A lone phenylalanine is the only aromatic residue in a leucine-rich site on Unclassified hydrophobin 8 from Pleurotus ostreatus. The binder is a nanobody. All structures and binding effects here are model predictions, not experimental results.

Target: TPLVARTEPTCSSTEIKCCENVGTAAVVSSVLTPILVSIPLVGPLLSLLGLNAVVALLFGTVDVVLGLTCSGIDVGGSCNAQTVCCENVQFNGLINVGCVAIDIL

Starting nanobody: ELQLVESGGGLVQAGGSLTVSCAASGFTGEPLLMHWSRQAPGKERELVATITKDGSTHYADTVKGRFTISRDNAKNTLYLQMNSLKPEDTAMYYCARLERTGGFITYWGQGTQVTVSG

A model of the two together, with the target as the first chain:
């Protein structure tokens, strides 16, 4: 899924995030790996199967775009990182899933 | 066509037991890993139990000691035996299968509802 900067008129406030790390698991692996290690059941599987297999296990494919180290953005707020619209969130907000870059100008 | 079909869900009283099953069809090889996950209303989907190709099993802390994952390779069927059920176990239970074909891909069933009253 390409990351294309654009305005999304229907992206809900719960889907808009300011994320310091955005990309596939390979792109964000240095931030993603410690998060996965900390999750019960998932950490041991990471040792056994490797990152790509665990990502596919959790998110369906290795191609999913993730947002990590994210915070919400209220109307009128600013983001010094990357503004994204994400379809879902998992693991108590730690991993944002299905993210597309957006511009809030 | 590749399919995973869960069955065996239903209503059970707290403290009771239930087994859910997952029949796989159309897959040509042995999966790298199979698992059960669950999602309660308003909550995130969570991994419940895994079984690897070599038979090793792993469980979430919330179900350890109460749930048992197993498989029957001859019937191409995955099972989850659930004992000492609690209302907190109420969720849609999904079967999934991790494949190495063309890169790693997970296939999911449509789920079977388990409701624990009590």
């Amino acid at each position: 899924t390409p990351l294309v900067a654009r305005t999304e008129p229907t992206c809900s406030s719960t889907e808009i995030k300011c994320c310091e790390n955005v990309g596939t698991a390979a792109v964000v692996s240095s931030v993603l790996t410690p998060i996965l290690v900390s999750i019960p059941l998932v950490g041991p599987l990471l040792s056994l199967l490797g990152l790509n297999a665990v990502v596919a296990l959790l998110f369906g494919t290795v191609d999913v775009v993730l947002g990590l180290t994210c915070s919400g953005i209220d109307v009128g707020g600013s983001c010094n990182a990357q503004t994204v619209c994400c379809e879902n969130v998992q693991f108590n907000g730690l991993i944002n899933v299905g993210c597309v870059a957006i511009d809030i100008l | 066509e590749l399919q995973l079909v869960e069955s065996g869900g239903g209503l059970v009283q707290a403290g009771g037991s239930l087994t859910v099953s997952c029949a796989a069809s159309g897959f040509t090889g042995e999966p790298l890993l199979m698992h059960w996950s669950r999602q309660a209303p308003g909550k995130e989907r969570e991994l419940v139990a895994t079984i690897t190709k070599d038979g090793s099993t792993h469980y979430a802390d919330t179900v350890k000691g109460r749930f048992t994952i197993s498989r029957d390779n001859a019937k191409n069927t995955l099972y989850l035996q659930m004992n000492s059920l609690k209302p907190e176990d109420t969720a849609m239970y999904y079967c999934a299968r991790l494949e190495r074909t063309g890169g790693f891909i997970t296939y999911w069933g449509q789920g079977t509802q388990v409701t624990v009253s009590g």

Numbering is sequential along each chain and follows no antibody scheme.

## Variant 1

The replacement is H to D at position 58 in CDR2, where histidine rests against target L45. Predicted binding is improved, and this becomes the running best. D58 meets target L41 instead, a shift that does not clearly explain the gain.

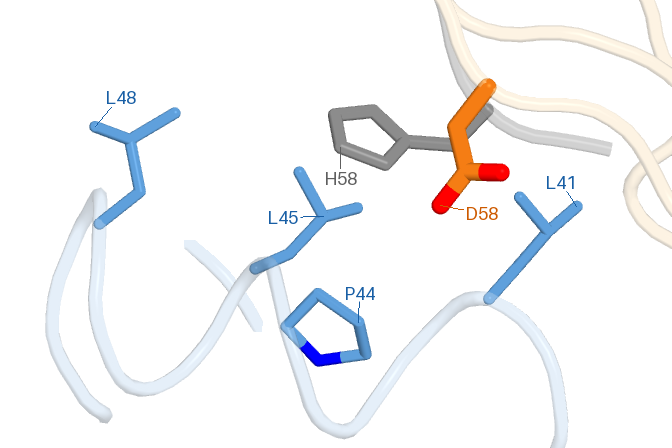
H to D at position 58, with the old side chain gray, the new one orange and target L41, P44, L45 and L48 blue. Each close-up shows one of several predicted models, with close polar atoms joined by dashes; the text counts only contacts that most of the models share.

## Variant 2

CDR3 takes L to F at position 98, T to I at 101, I to K at 105 and T to V at 106. L98 contacts target A53 and A56, I105 grazes target A56 and G60, and T106 hydrogen-bonds to their backbones. The variant ranks far lower and is dropped. No reliable pose emerges. Crowding by F98 is possible, but no replacement is isolated.

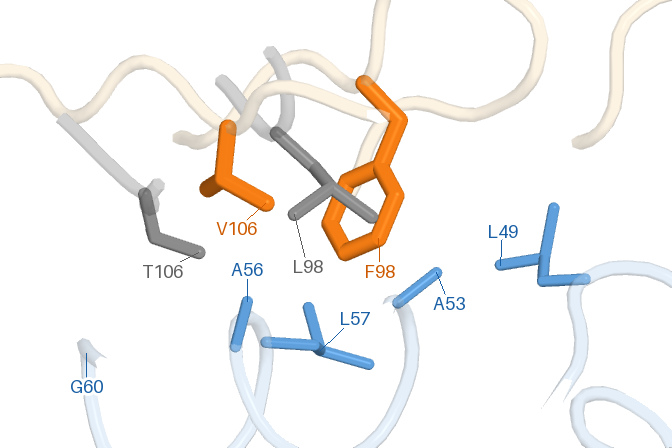
L to F at position 98 and T to V at 106, near target A53, A56, L57 and G60.

## Variant 3

This combines G to Y at position 29 in CDR1 with G to R at 102 and I to T at 105. Only I105 reaches the target, brushing A56 and G60. Predicted binding is essentially unchanged, so the running best stays. T105 keeps that light touch, while Y29 and R102 find no steady partner, suggesting peripheral positions. Binder L98 loses target A56, and T106 its hydrogen bond to target G60.

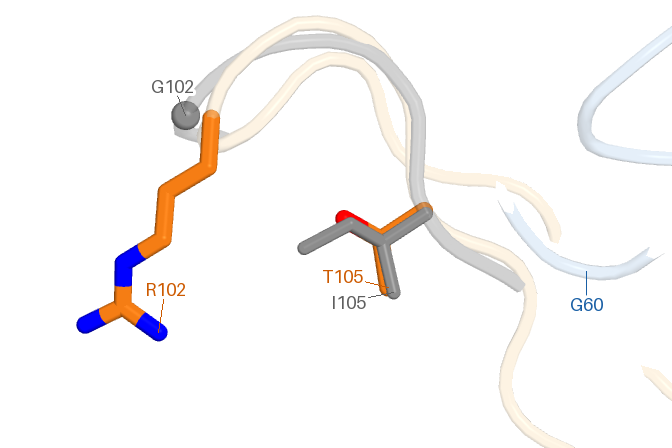
I to T at position 105 and G to R at 102, with target G60.

## Variant 4

The replacements are T to V at position 101, I to K at 105 and T to E at 106. Of the old residues, T106 engages most, bonding to the target backbone at A56 and G60. The set is expected to reduce affinity sharply and is discarded. The nanobody cannot be placed with confidence, perhaps because glutamate is costly to bury against a nonpolar surface.

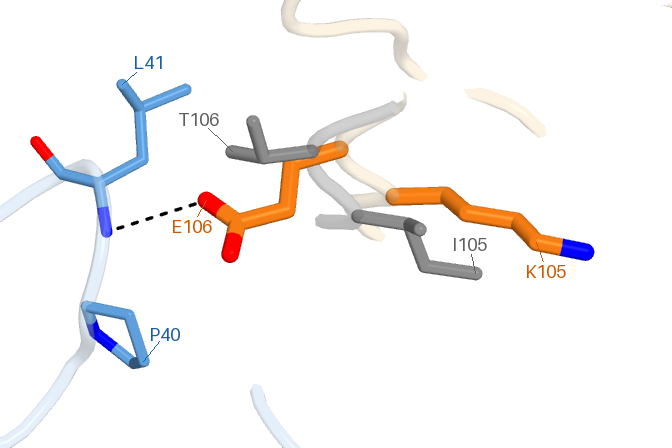
T to E at position 106 and I to K at 105, with target P40 and L41 and the earlier binder overlaid on the variant's pose.

## Variant 5

H to V at position 35 in CDR1 accompanies F to Y at 104 and T to V at 106 in CDR3. H35 touches target L57, F104 lies against target N52 and A53, and T106 makes its backbone bonds. Together they are predicted to strengthen binding and are carried forward.

V35 and Y104 keep the same partners, while V106 trades hydrogen bonds for packing against target A56, L57 and G60. Binder L98 loses target A56. The valines plausibly suit the nonpolar surroundings of target L57, though credit belongs to the whole set.

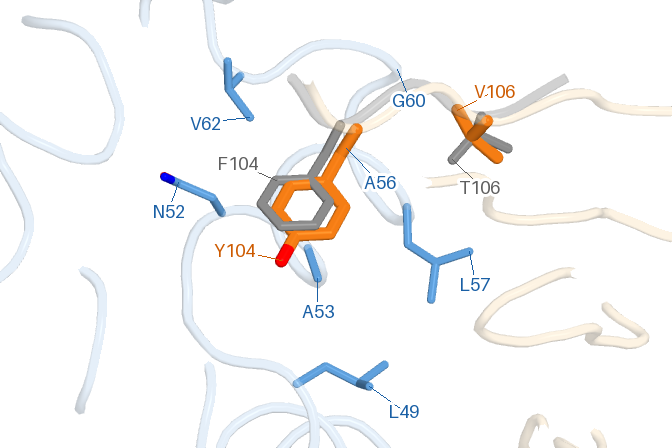
F to Y at position 104 and T to V at 106, beside target N52, A53, A56, L57 and G60.

## Variant 6

Next come M to E at position 34, V to H at 35 and V to E at 106. M34 has no steady target partner, while both valines contact target L57. Predicted binding is greatly reduced, and the running best stands. No dependable pose results. Glutamate at 106 is again a suspect.

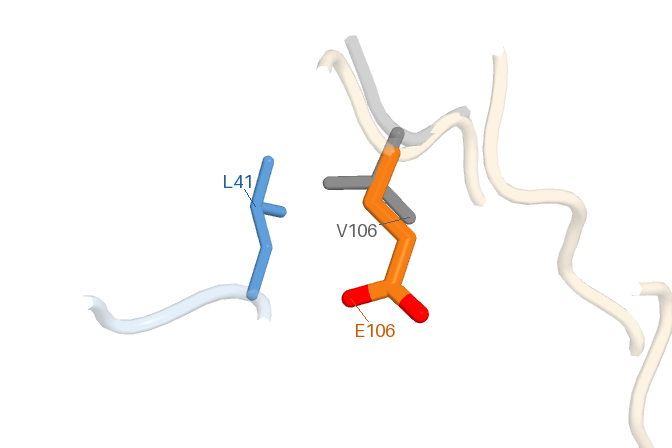
V to E at position 106, with target L41 and the earlier binder overlaid on the variant's pose.

## Variant 7

D to M at position 58 replaces a residue touching target L41. The variant ranks about the same and is not kept. M58 reaches target L45 and binder A60 picks up target L41, while binder L98 loses target A53. These shifts may cancel out.

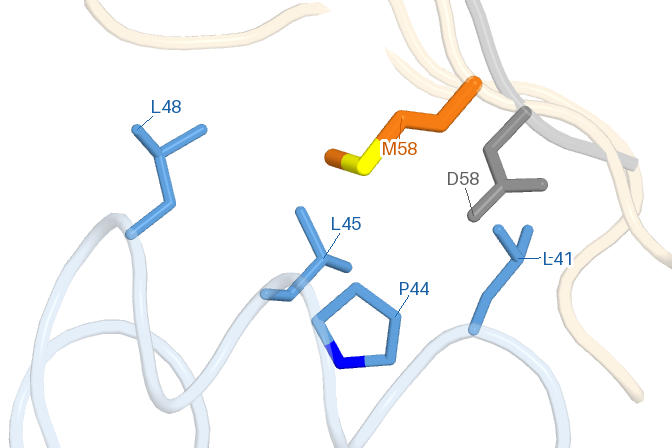
D to M at position 58, near target L41, P44, L45 and L48.

## Variant 8

D to M at position 58 returns with M to E at 34, K to R at 53 and Y to K at 59. D58 contacts target L41, which Y59 only skims. The variant ranks slightly higher and becomes the running best.

M58 now lies across target P44 and L45, K59 still skims target L41, and E34 and R53 make no steady contact. Methionine's nonpolar reach may help, but alone it brings no predicted gain. E34 is tolerated here, making it a weaker suspect in variant 6.

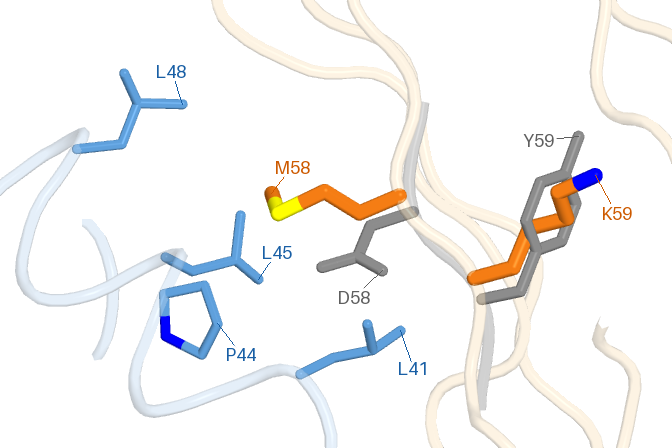
D to M at position 58 and Y to K at 59, near target L41, P44 and L45.

## Variant 9

CDR3 receives G to P at position 103, Y to F at 104 and V to E at 106. Y104 covers target N52, A53 and A56, and V106 meets target L57 and G60. The combination is predicted to weaken binding severely and is set aside.

The pose changes: F104 moves to target L58, F59, Q90 and F91, and E106 to target P40 and L41. The charge may drive the loop from its patch, though proline could also reshape it.

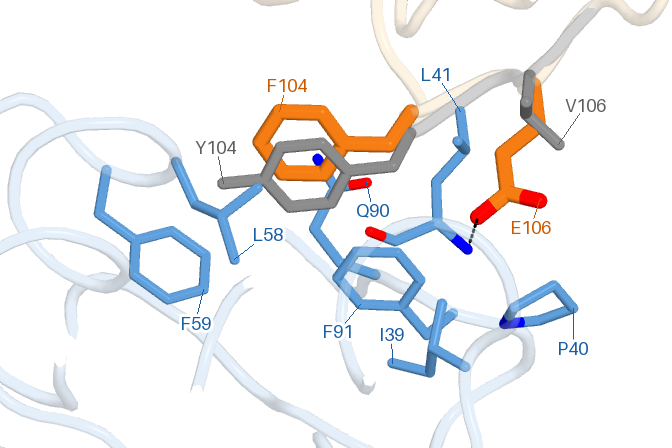
Y to F at position 104 and V to E at 106, with target P40, L41, F59 and F91 and the earlier binder overlaid on the variant's pose.

## Variant 10

The replacements are L to M at position 33 in CDR1, T to I at 50 in CDR2 and V to S at 106. On the target, L33 touches L45 and L49, T50 touches L45, and V106 touches L57 and G60. Predicted binding is reduced, so none is kept.

M33 adds target L57, I50 adds target L41, and S106 hydrogen-bonds to the target backbone at A56, L57 and G60. Among other shifts, binder E44 loses target Q90 and M58 loses target P44. The new bonds may not repay the loss of valine's nonpolar bulk.

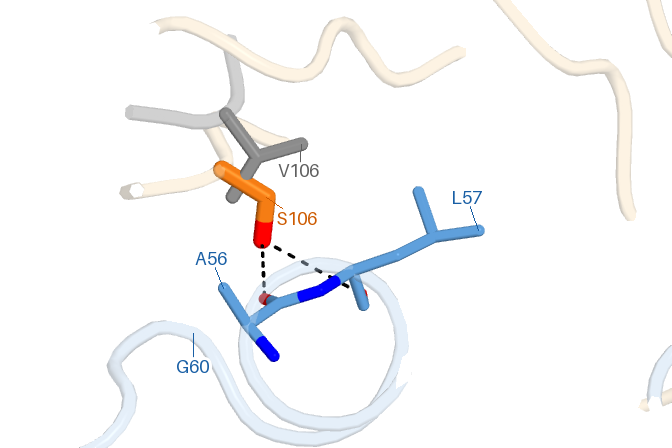
V to S at position 106, beside target A56, L57 and G60.

## Variant 11

Y to F at position 104 removes only the hydroxyl from the ring lying on target N52, A53 and A56. This is expected to reduce affinity, and tyrosine stays. F104 no longer reaches target A56, V106 loses target G60, and framework E44 loses its packing against target F91 and its bond to target N92. The hydroxyl may help seat the whole nanobody.

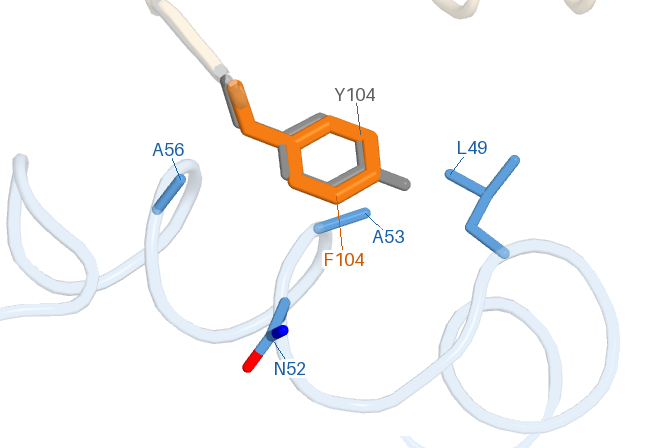
Y to F at position 104, with target L49, N52, A53 and A56.

## Variant 12

Y to F at position 104 now joins E to D at 30 and I to K at 105, both positions without steady target contact. Predicted binding is roughly unchanged, and the running best holds. F104 again misses target A56, while D30 and K105 gain no partner. The contacts do not explain the difference from variant 11, but tyrosine's advantage appears to depend on context.

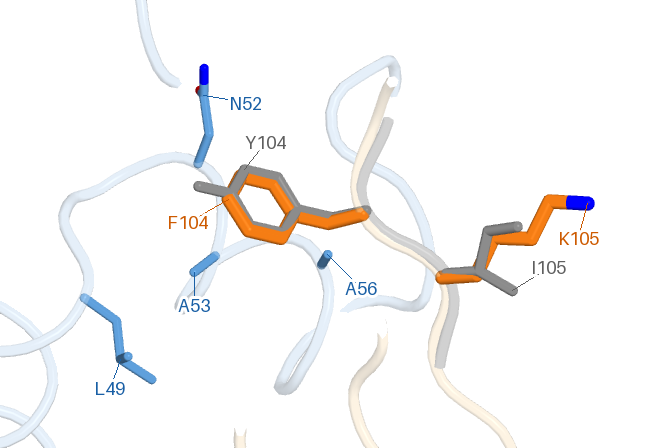
Y to F at position 104 and I to K at 105, with target N52, A53 and A56.

## Variant 13

L to G at position 33 comes with two reversions, M to D at 58 and K to Y at 59. L33 sits against target L45 and L49, M58 against target P44 and L45, and K59 grazes target L41. The variant ranks much lower and is dropped. Its placement is uncertain. Since D58 and Y59 appear in earlier running bests, losing the leucine side chain is the likeliest cause.

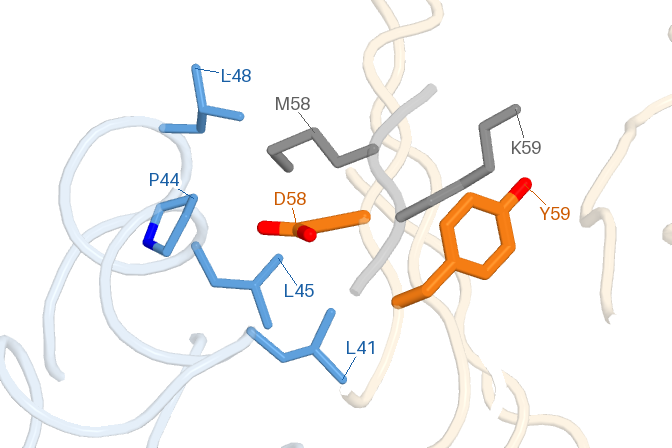
M to D at position 58 and K to Y at 59, near target L41, P44 and L45.

## Variant 14

The set is L to I at position 33, T to V at 52 and Y to V at 104. L33 contacts target L45 and L49, T52 brushes target L48, and Y104 spans target N52, A53 and A56. Predicted binding falls steeply, leaving the running best in place. No trustworthy pose is found. Valine may be too small to replace the ring, and isoleucine's branching could also fit poorly.

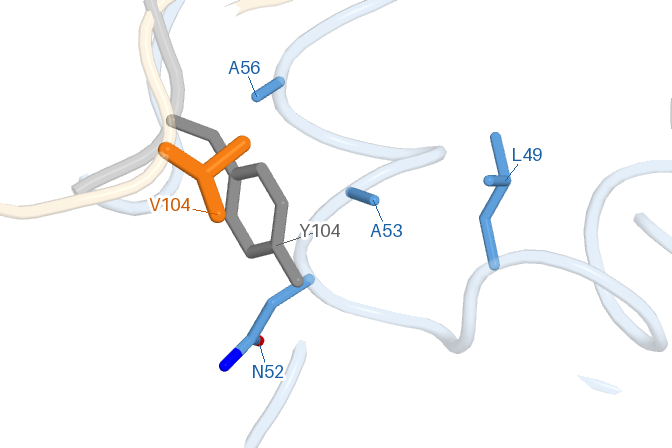
Y to V at position 104, with target L49, N52, A53 and A56.

## Variant 15

K to Y at position 59 joins G to R at 102, Y to F at 104 and V to T at 106. The main contacts involved are Y104 with target N52, A53 and A56, and V106 with target L57 and G60. This variant ranks lower and is not adopted.

T106 restores hydrogen bonds to the target backbone, but F104 misses target A56 and binder T50 loses target L45. As in variant 10, polar bonds may substitute poorly for valine, though the missing tyrosine hydroxyl could contribute.

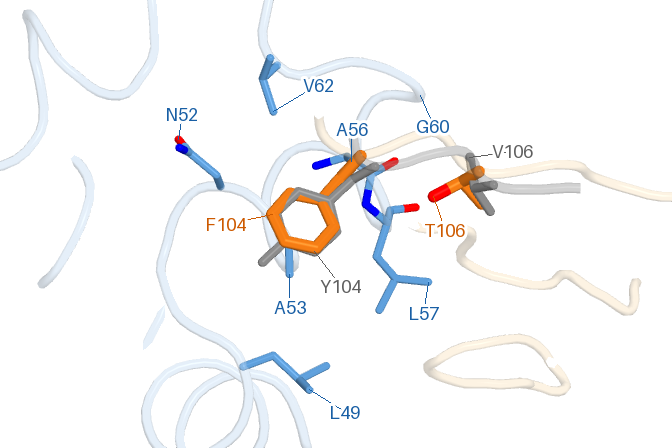
Y to F at position 104 and V to T at 106, beside target N52, A53, A56, L57 and G60.

## What the target wants

Variant 8 is the overall best and ranks far above the start, with a moderately confident predicted interface. It carries E34, V35, R53, M58, K59, Y104 and V106.

Final nanobody: ELQLVESGGGLVQAGGSLTVSCAASGFTGEPLLEVWSRQAPGKERELVATITRDGSTMKADTVKGRFTISRDNAKNTLYLQMNSLKPEDTAMYYCARLERTGGYIVYWGQGTQVTVSG

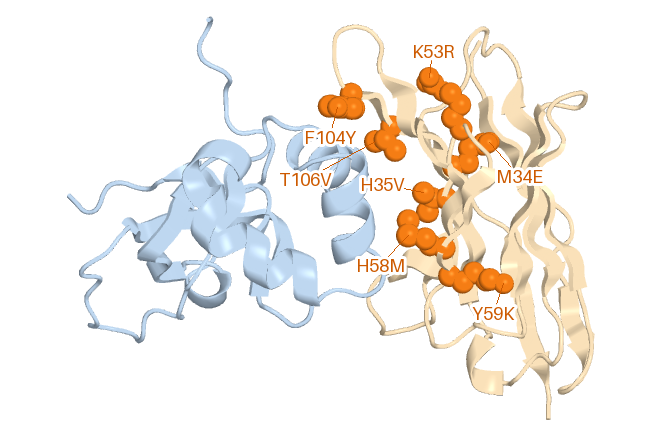
The final complex, with the target pale blue, the binder pale orange and side chains that differ from the start as orange spheres.

The predictions favor nonpolar side chains over the target's leucines: binder L33 on L45 and L49, binder V35 and V106 on L57, and binder L47 on L41. They also favor an aromatic residue at 104, preferably tyrosine, across target N52, A53 and A56. Binder T50 and M58 adjoin target L45, though position 58 also accepts aspartate. Framework E44, never varied, hydrogen-bonds to the target backbone at F91 and N92.

The clearest thing to avoid is glutamate at 106, which always accompanies a large predicted loss. Serine or threonine there, glycine at 33, phenylalanine at 98 and valine at 104 also look unfavorable, although each is seen only alongside other replacements.